Mutating a minibinder against dTDP-4-dehydrorhamnose 3,5-epimerase

The target is bacterial dTDP-4-dehydrorhamnose 3,5-epimerase: MIFTELPLKGAFRVDPERIGDERGHFARMFCADEFAAHGLCTSWFQTNRSFTKKAGTTRGLHFQRPPAVEAKLIRCSRGAVFDVIVDLRAGSPKFGQWTALELSEANATAVYAPQGFAHGFQTLTDSVEMSYMHSARYSPDHEGGVLLDDPELGISWPMKPSNQSARDLAFPPLSSVEPIKP

The starting binder is: MKVIRLTREEQRRLYPEVRRRYGRYNASLIVLAIKPEIEAAGYRILSWNGEDGDLIIVIEPADARR

Folding the sequences together gives this model.
């Protein structure tokens, strides 16, 4: 796998190394030794899959607080998304800053979001499948979010945010989010 | 790895084309609009973000990832 640090320290783009011929290819999606060599999380408690029907559907921004802080490894296995991560770490000089990338079936790129990041996406196509690895168990008592269209975040969503859950619409603005201690 | 920085003024120069193509304007639509030109030049887009009103686009040679 090819690891490229993103402009937010400790966040990575992870690209596949495809090995193949005229029949197709093989690519490693996770390797504990390669992740350890970059100082990334090697312990994953849950793998989850989601399916989203409509283009323009917007989800997030999600995180978990101590003691359930989590790193995530996120891919798009069908279709394409505008994927965004936001640094919410206590003491970060980049607090409230975002970075985005395209995740798609075609590129098979993953984003590694360290502990203390929020995550969200907007579907660029119909029929999107997302794959997640989580370094902590789902913990409803420690889950939180931030309003994904908050002007203080300034996230440039390609389409107007739409088809959001009631839960995501009820998240606080950035000014009301306590910084996350990993 | 290379960085393209677009000032607010440079972004505004792209407004008519982005609005014509997508019916609206924002920084991420600029990135989607210029993606074919970047790819034709032998690069790919790694990520983008805003910084003090500037648009930061991180690119690399497309062959570096084979």

All structures and effects on binding described here are computed predictions, not laboratory measurements.

Step 1 puts isoleucine in place of Arg24 in a binder loop, and predicted binding is sharply reduced. The arginine hydrogen-bonds to the backbone of target Pro158 and lies against Met159. Isoleucine, shorter and without a side-chain donor, keeps neither contact, which probably explains the loss.

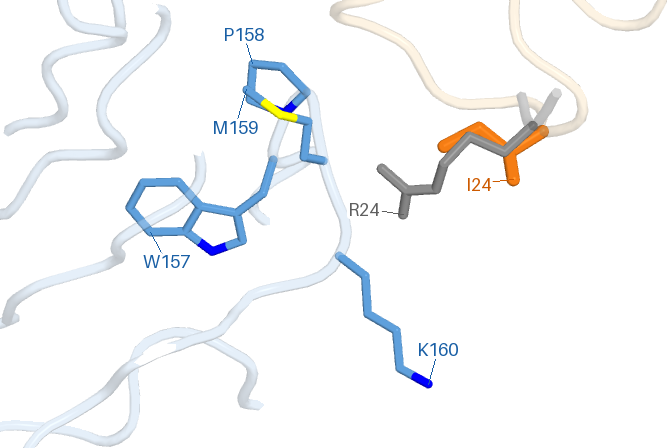
Isoleucine in place of binder Arg24, with the old side chain gray, the new one orange and target Trp157 to Lys160 blue. These views use one predicted model apiece and draw its polar contacts as dashes; the description keeps to bonds found in a majority of the models.

Step 2, tryptophan in place of Leu46 on the binder's second strand, is predicted to be very harmful. Leucine rests against target Arg13 and hydrogen-bonds to it through its own backbone. With tryptophan the binder has no reliable placement, perhaps because the large ring disturbs that close fit.

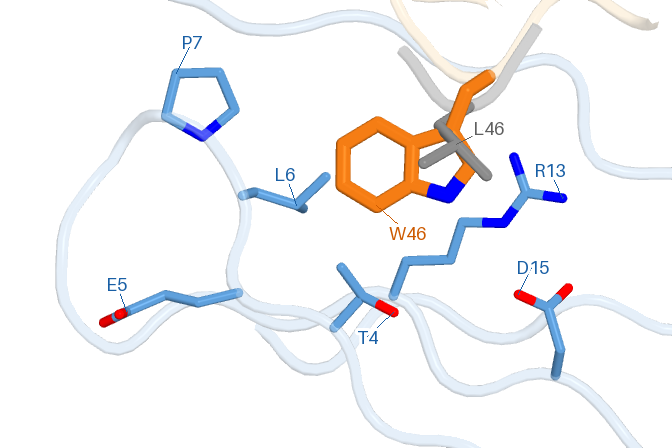
Tryptophan in place of binder Leu46, near target Thr4, Leu6 and Arg13.

Step 3 tries alanine in place of Arg44 on the same strand, leaving predicted binding essentially unchanged. Arginine forms a salt bridge with target Asp15 but also sits near the positive Arg13, so alanine may remove attraction and repulsion together. The starting design remains the running best.

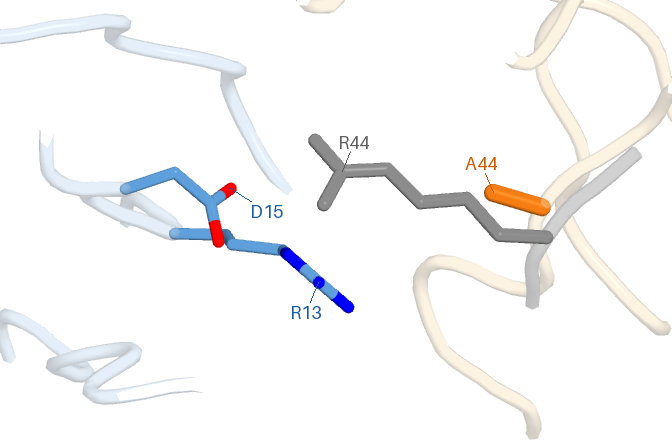
Alanine in place of binder Arg44, with target Arg13 and Asp15.

Step 4 combines aspartate in place of Leu29, on the binder's second helix, with glutamate in place of Ser47 on the strand. Predicted binding is greatly reduced. Leucine had covered target Pro158, and serine had grazed a largely nonpolar patch around target Leu6 and Pro7. Burying acids there could be costly, but no dependable complex emerges to show which matters.

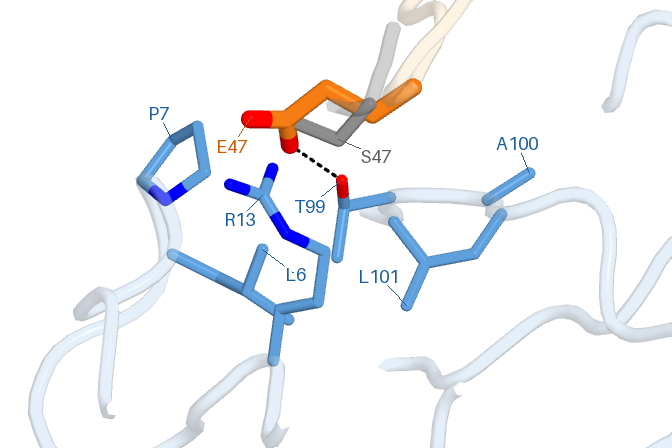
Glutamate in place of binder Ser47, near target Leu6, Pro7 and Thr99.

In step 5, the binder takes aspartate in place of Ser28 and phenylalanine in place of Leu46, a pair predicted to be very harmful. The helix serine had nestled among target Phe82, Ser156 and Pro158, hydrogen-bonding to the Ser156 backbone. Docking is now uncertain, and either the lost hydroxyl or the added bulk beside target Arg13 could be responsible.

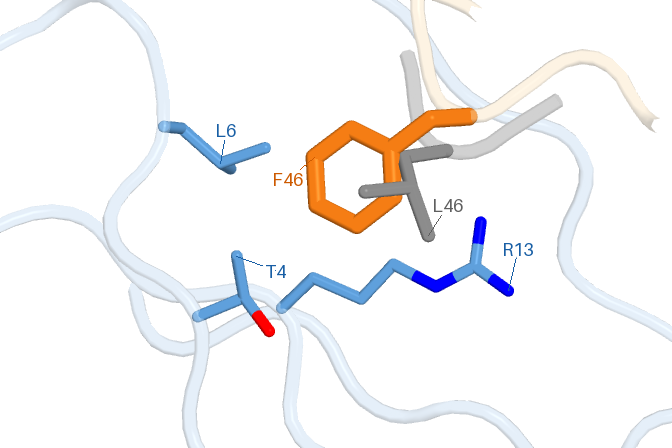
Phenylalanine in place of binder Leu46, with target Thr4, Leu6 and Arg13.

Step 6 gives the binder aspartate in place of Asn26, leucine in place of Lys35 and glutamine in place of Glu51. Predicted binding falls steeply, with no trustworthy pose. Asn26, in a loop, had hydrogen-bonded to the backbone of target Trp157, and Lys35, on the helix, had paired with target Glu102. Losing these seems a likelier cause than changing Glu51, which only brushed target Lys94.

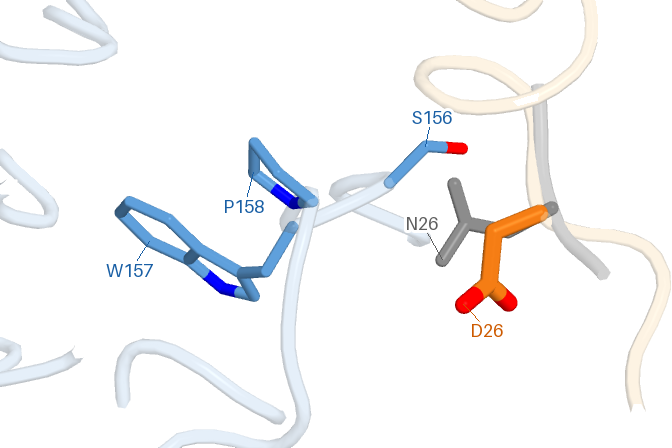
Aspartate in place of binder Asn26, beside target Ser156, Trp157 and Pro158.

Step 7 brings isoleucine in place of Leu32, glycine in place of Arg44 and glutamate in place of Leu46. Predicted binding is again far weaker, and the binder's position is unclear. Its Leu32 had made little contact and its Arg44 was dispensable earlier, so suspicion falls on losing leucine against target Arg13, although glycine could also loosen the strand.

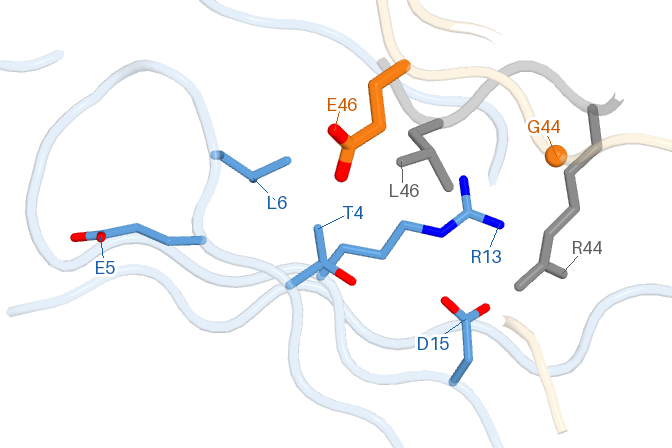
Glutamate in place of binder Leu46 and glycine in place of Arg44, overlaid on the earlier pose near target Arg13 and Asp15.

Step 8 puts phenylalanine in place of both Leu32 and Ser47 of the binder, and predicted binding is improved. Both old side chains hardly reached the target. Now Phe32 meets target Leu124 and Pro158, while Phe47 lies across target Leu6, Pro7 and Thr99. The rings plausibly bury more nonpolar surface, though their contributions cannot be separated. This becomes the running best.

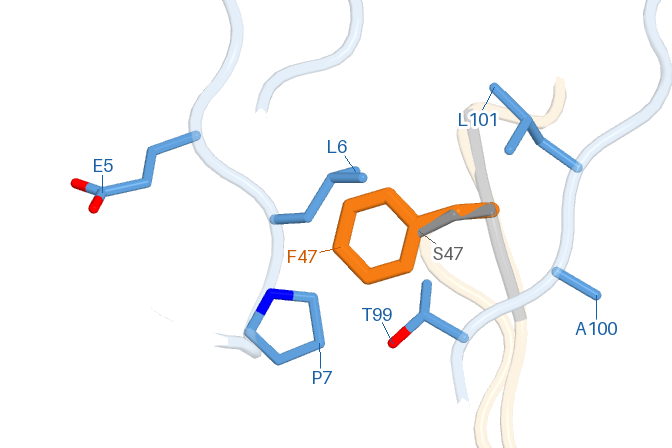
Phenylalanine in place of binder Ser47, with target Leu6, Pro7 and Thr99.

Step 9 gives the binder threonine in place of Ser28, histidine in place of Asn49 and methionine in place of Arg65. The set is predicted to be helpful and is carried forward. Threonine preserves serine's contacts, including the hydrogen bond, and histidine settles against target Pro7. In the binder's tail, methionine trades arginine's contacts with target Ile2 and Thr4 for packing and a backbone-to-backbone hydrogen bond with target Arg18. No single mutation can claim the gain.

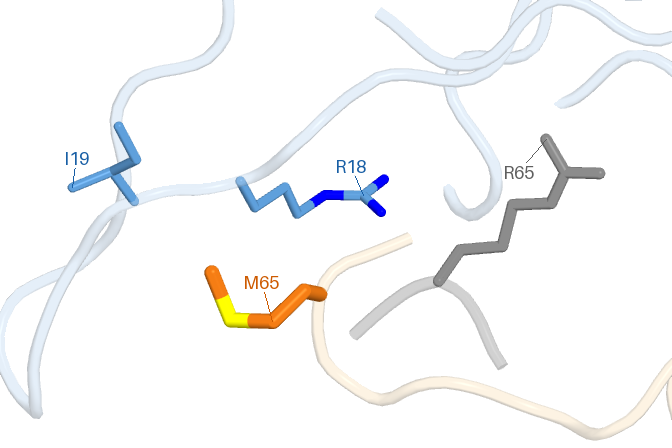
Methionine in place of binder Arg65 near target Arg18 and Ile19, with the old binder overlaid on the new pose.

With glutamine in place of Arg24 and lysine in place of His49 on the binder, step 10 strongly reduces predicted binding. Lysine still touches target Pro7. Glutamine keeps the hydrogen bond to target Pro158 but loses the one arginine now makes to Trp157, along with the Met159 contact. Binder Phe47 and Trp48 also lose contacts, including the latter's backbone bond with target Ala100, suggesting a wider loosening.

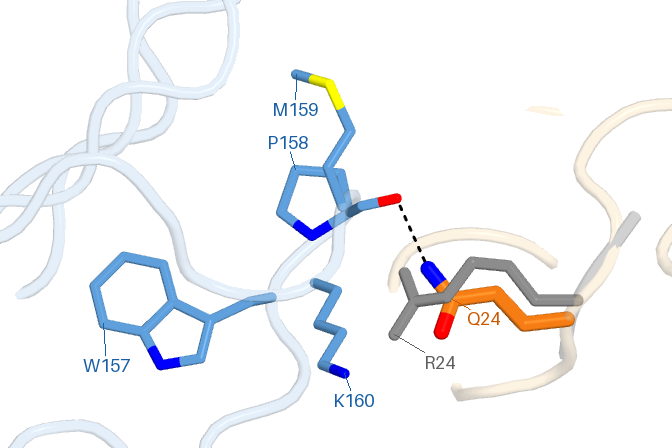
Glutamine in place of binder Arg24, beside target Trp157, Pro158 and Met159.

Step 11, leucine in place of Arg24 and lysine in place of Arg44, is predicted to do substantial harm. Neither new residue holds a steady contact, and the binder shifts, gaining some contacts elsewhere but losing the bond from its Asn26 to target Trp157. Given steps 1 and 3, position 24 is the likelier cause.

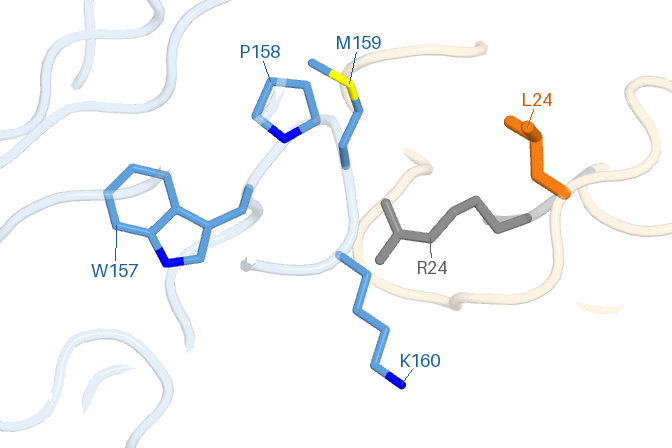
Leucine in place of binder Arg24, with target Trp157 to Lys160.

Step 12 tests tyrosine in place of Ala27 on the binder's helix and arginine in place of Met65. Predicted binding is about the same, so neither is kept. Tyrosine reaches target Trp98, and its backbone bonds to target Ser156. Residue 65 leaves target Arg18 for Ile2, Thr4 and a salt bridge with Asp15, while binder Arg44 loses its own bridge there. Gains and losses may cancel.

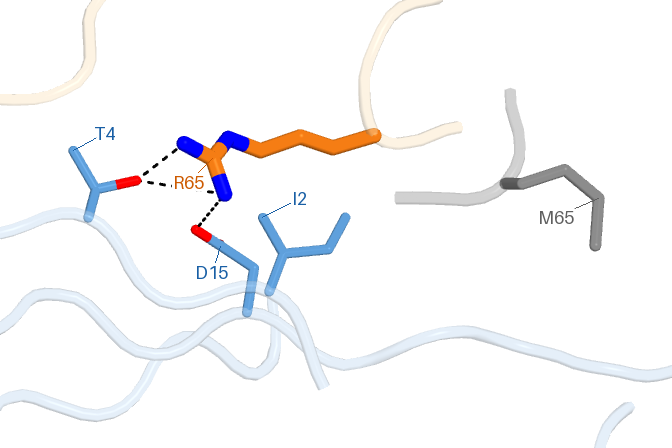
Arginine in place of binder Met65 near target Ile2, Thr4 and Asp15, with the old binder overlaid on the new pose.

Step 13 puts methionine in place of Gly50 on the binder's strand, which improves predicted binding and joins the running best. Glycine made no lasting contact, whereas methionine lies against target Trp98, and neighbouring binder His49 now touches target Thr99. A flexible nonpolar side chain covering an aromatic ring is a reasonable explanation.

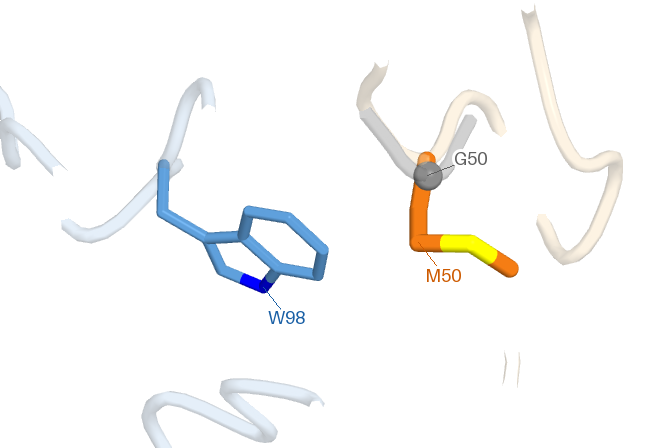
Methionine in place of binder Gly50, next to target Trp98.

In step 14, the binder has leucine in place of Phe32 and glutamine in place of Phe47, and predicted binding is much reduced. Leucine loses target Leu124 and scarcely reaches Pro158. Glutamine still contacts target Leu6 and Pro7 and hydrogen-bonds to Thr99, but that apparently cannot make up for removing both rings.

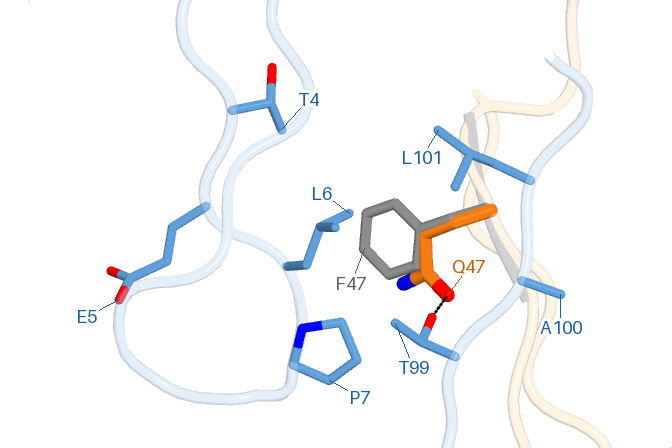
Glutamine in place of binder Phe47, near target Leu6, Pro7 and Thr99.

Step 15, glutamate in place of Arg44 and leucine in place of Met50 on the binder, is predicted to be harmless but brings no clear gain and is not kept. Glutamate pairs with target Arg13 and sits near the like-charged Asp15, mirroring arginine's compromise, while binder Arg66 picks up a similar mix of charges. Leucine still covers target Trp98.

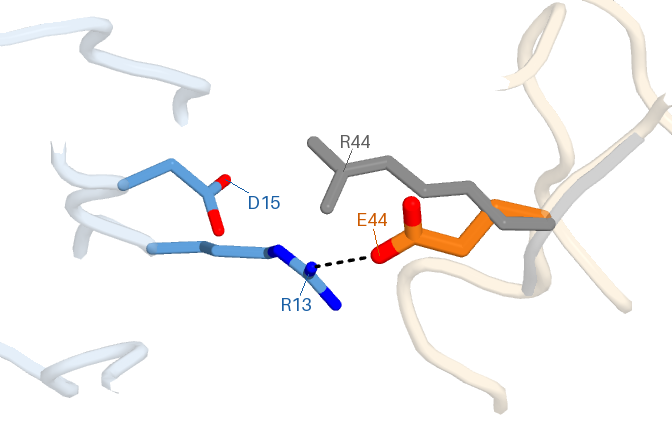
Glutamate in place of binder Arg44, with target Arg13 and Asp15.

Step 16 gives the binder aspartate in place of Thr28, isoleucine in place of Leu46 and phenylalanine in place of Trp48. Predicted binding is severely reduced, and no convincing pose remains. Tryptophan had spanned target Phe82, Trp98, Ala100 and Leu101, which a smaller ring may not manage. However, aspartate at 28 and changes at 46 appeared in earlier losses too, so the cause is unresolved.

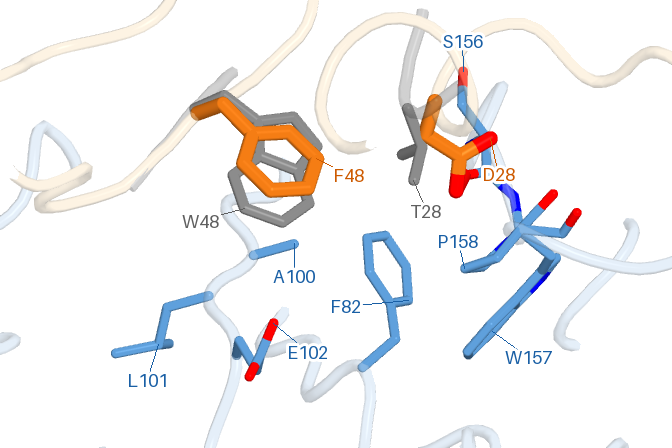
Phenylalanine in place of binder Trp48 and aspartate in place of Thr28, near target Phe82, Ala100 and Ser156.

The best design overall comes from step 13. It carries Thr28, Phe32, Phe47, His49, Met50 and Met65, and its predicted binding is greatly improved over the start, with a confidently modelled interface.

Its sequence is: MKVIRLTREEQRRLYPEVRRRYGRYNATLIVFAIKPEIEAAGYRILFWHMEDGDLIIVIEPADAMR

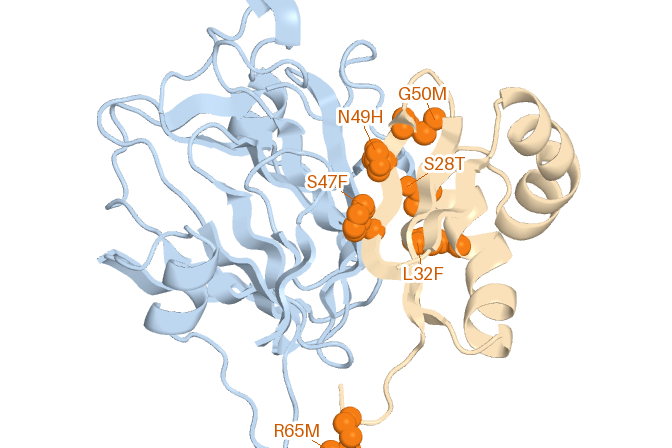
The final complex, with the target pale blue, the binder pale orange and side chains that differ from the start as orange spheres.

For this target, the predictions favor hydrogen-bond donors facing its backbone from Ser156 to Pro158, supplied by binder Arg24, Asn26 and a serine or threonine at 28. They also favor broad nonpolar cover: binder Leu29 and Phe32 around target Pro158, Phe47 over target Leu6 and Pro7, Trp48 by target Phe82 and Ala100, and methionine, or possibly leucine, at 50 against target Trp98. Binder Leu46 is best left against target Arg13, since every variant replacing it fares badly, though only tryptophan is tested alone. Binder position 44, facing mixed charges, looks tolerant. The predictions argue against replacing Arg24 and, with less certainty because the mutations come in groups, against acids at binder positions 26, 28, 29, 46 or 47, losing Lys35, or shrinking the aromatic side chains.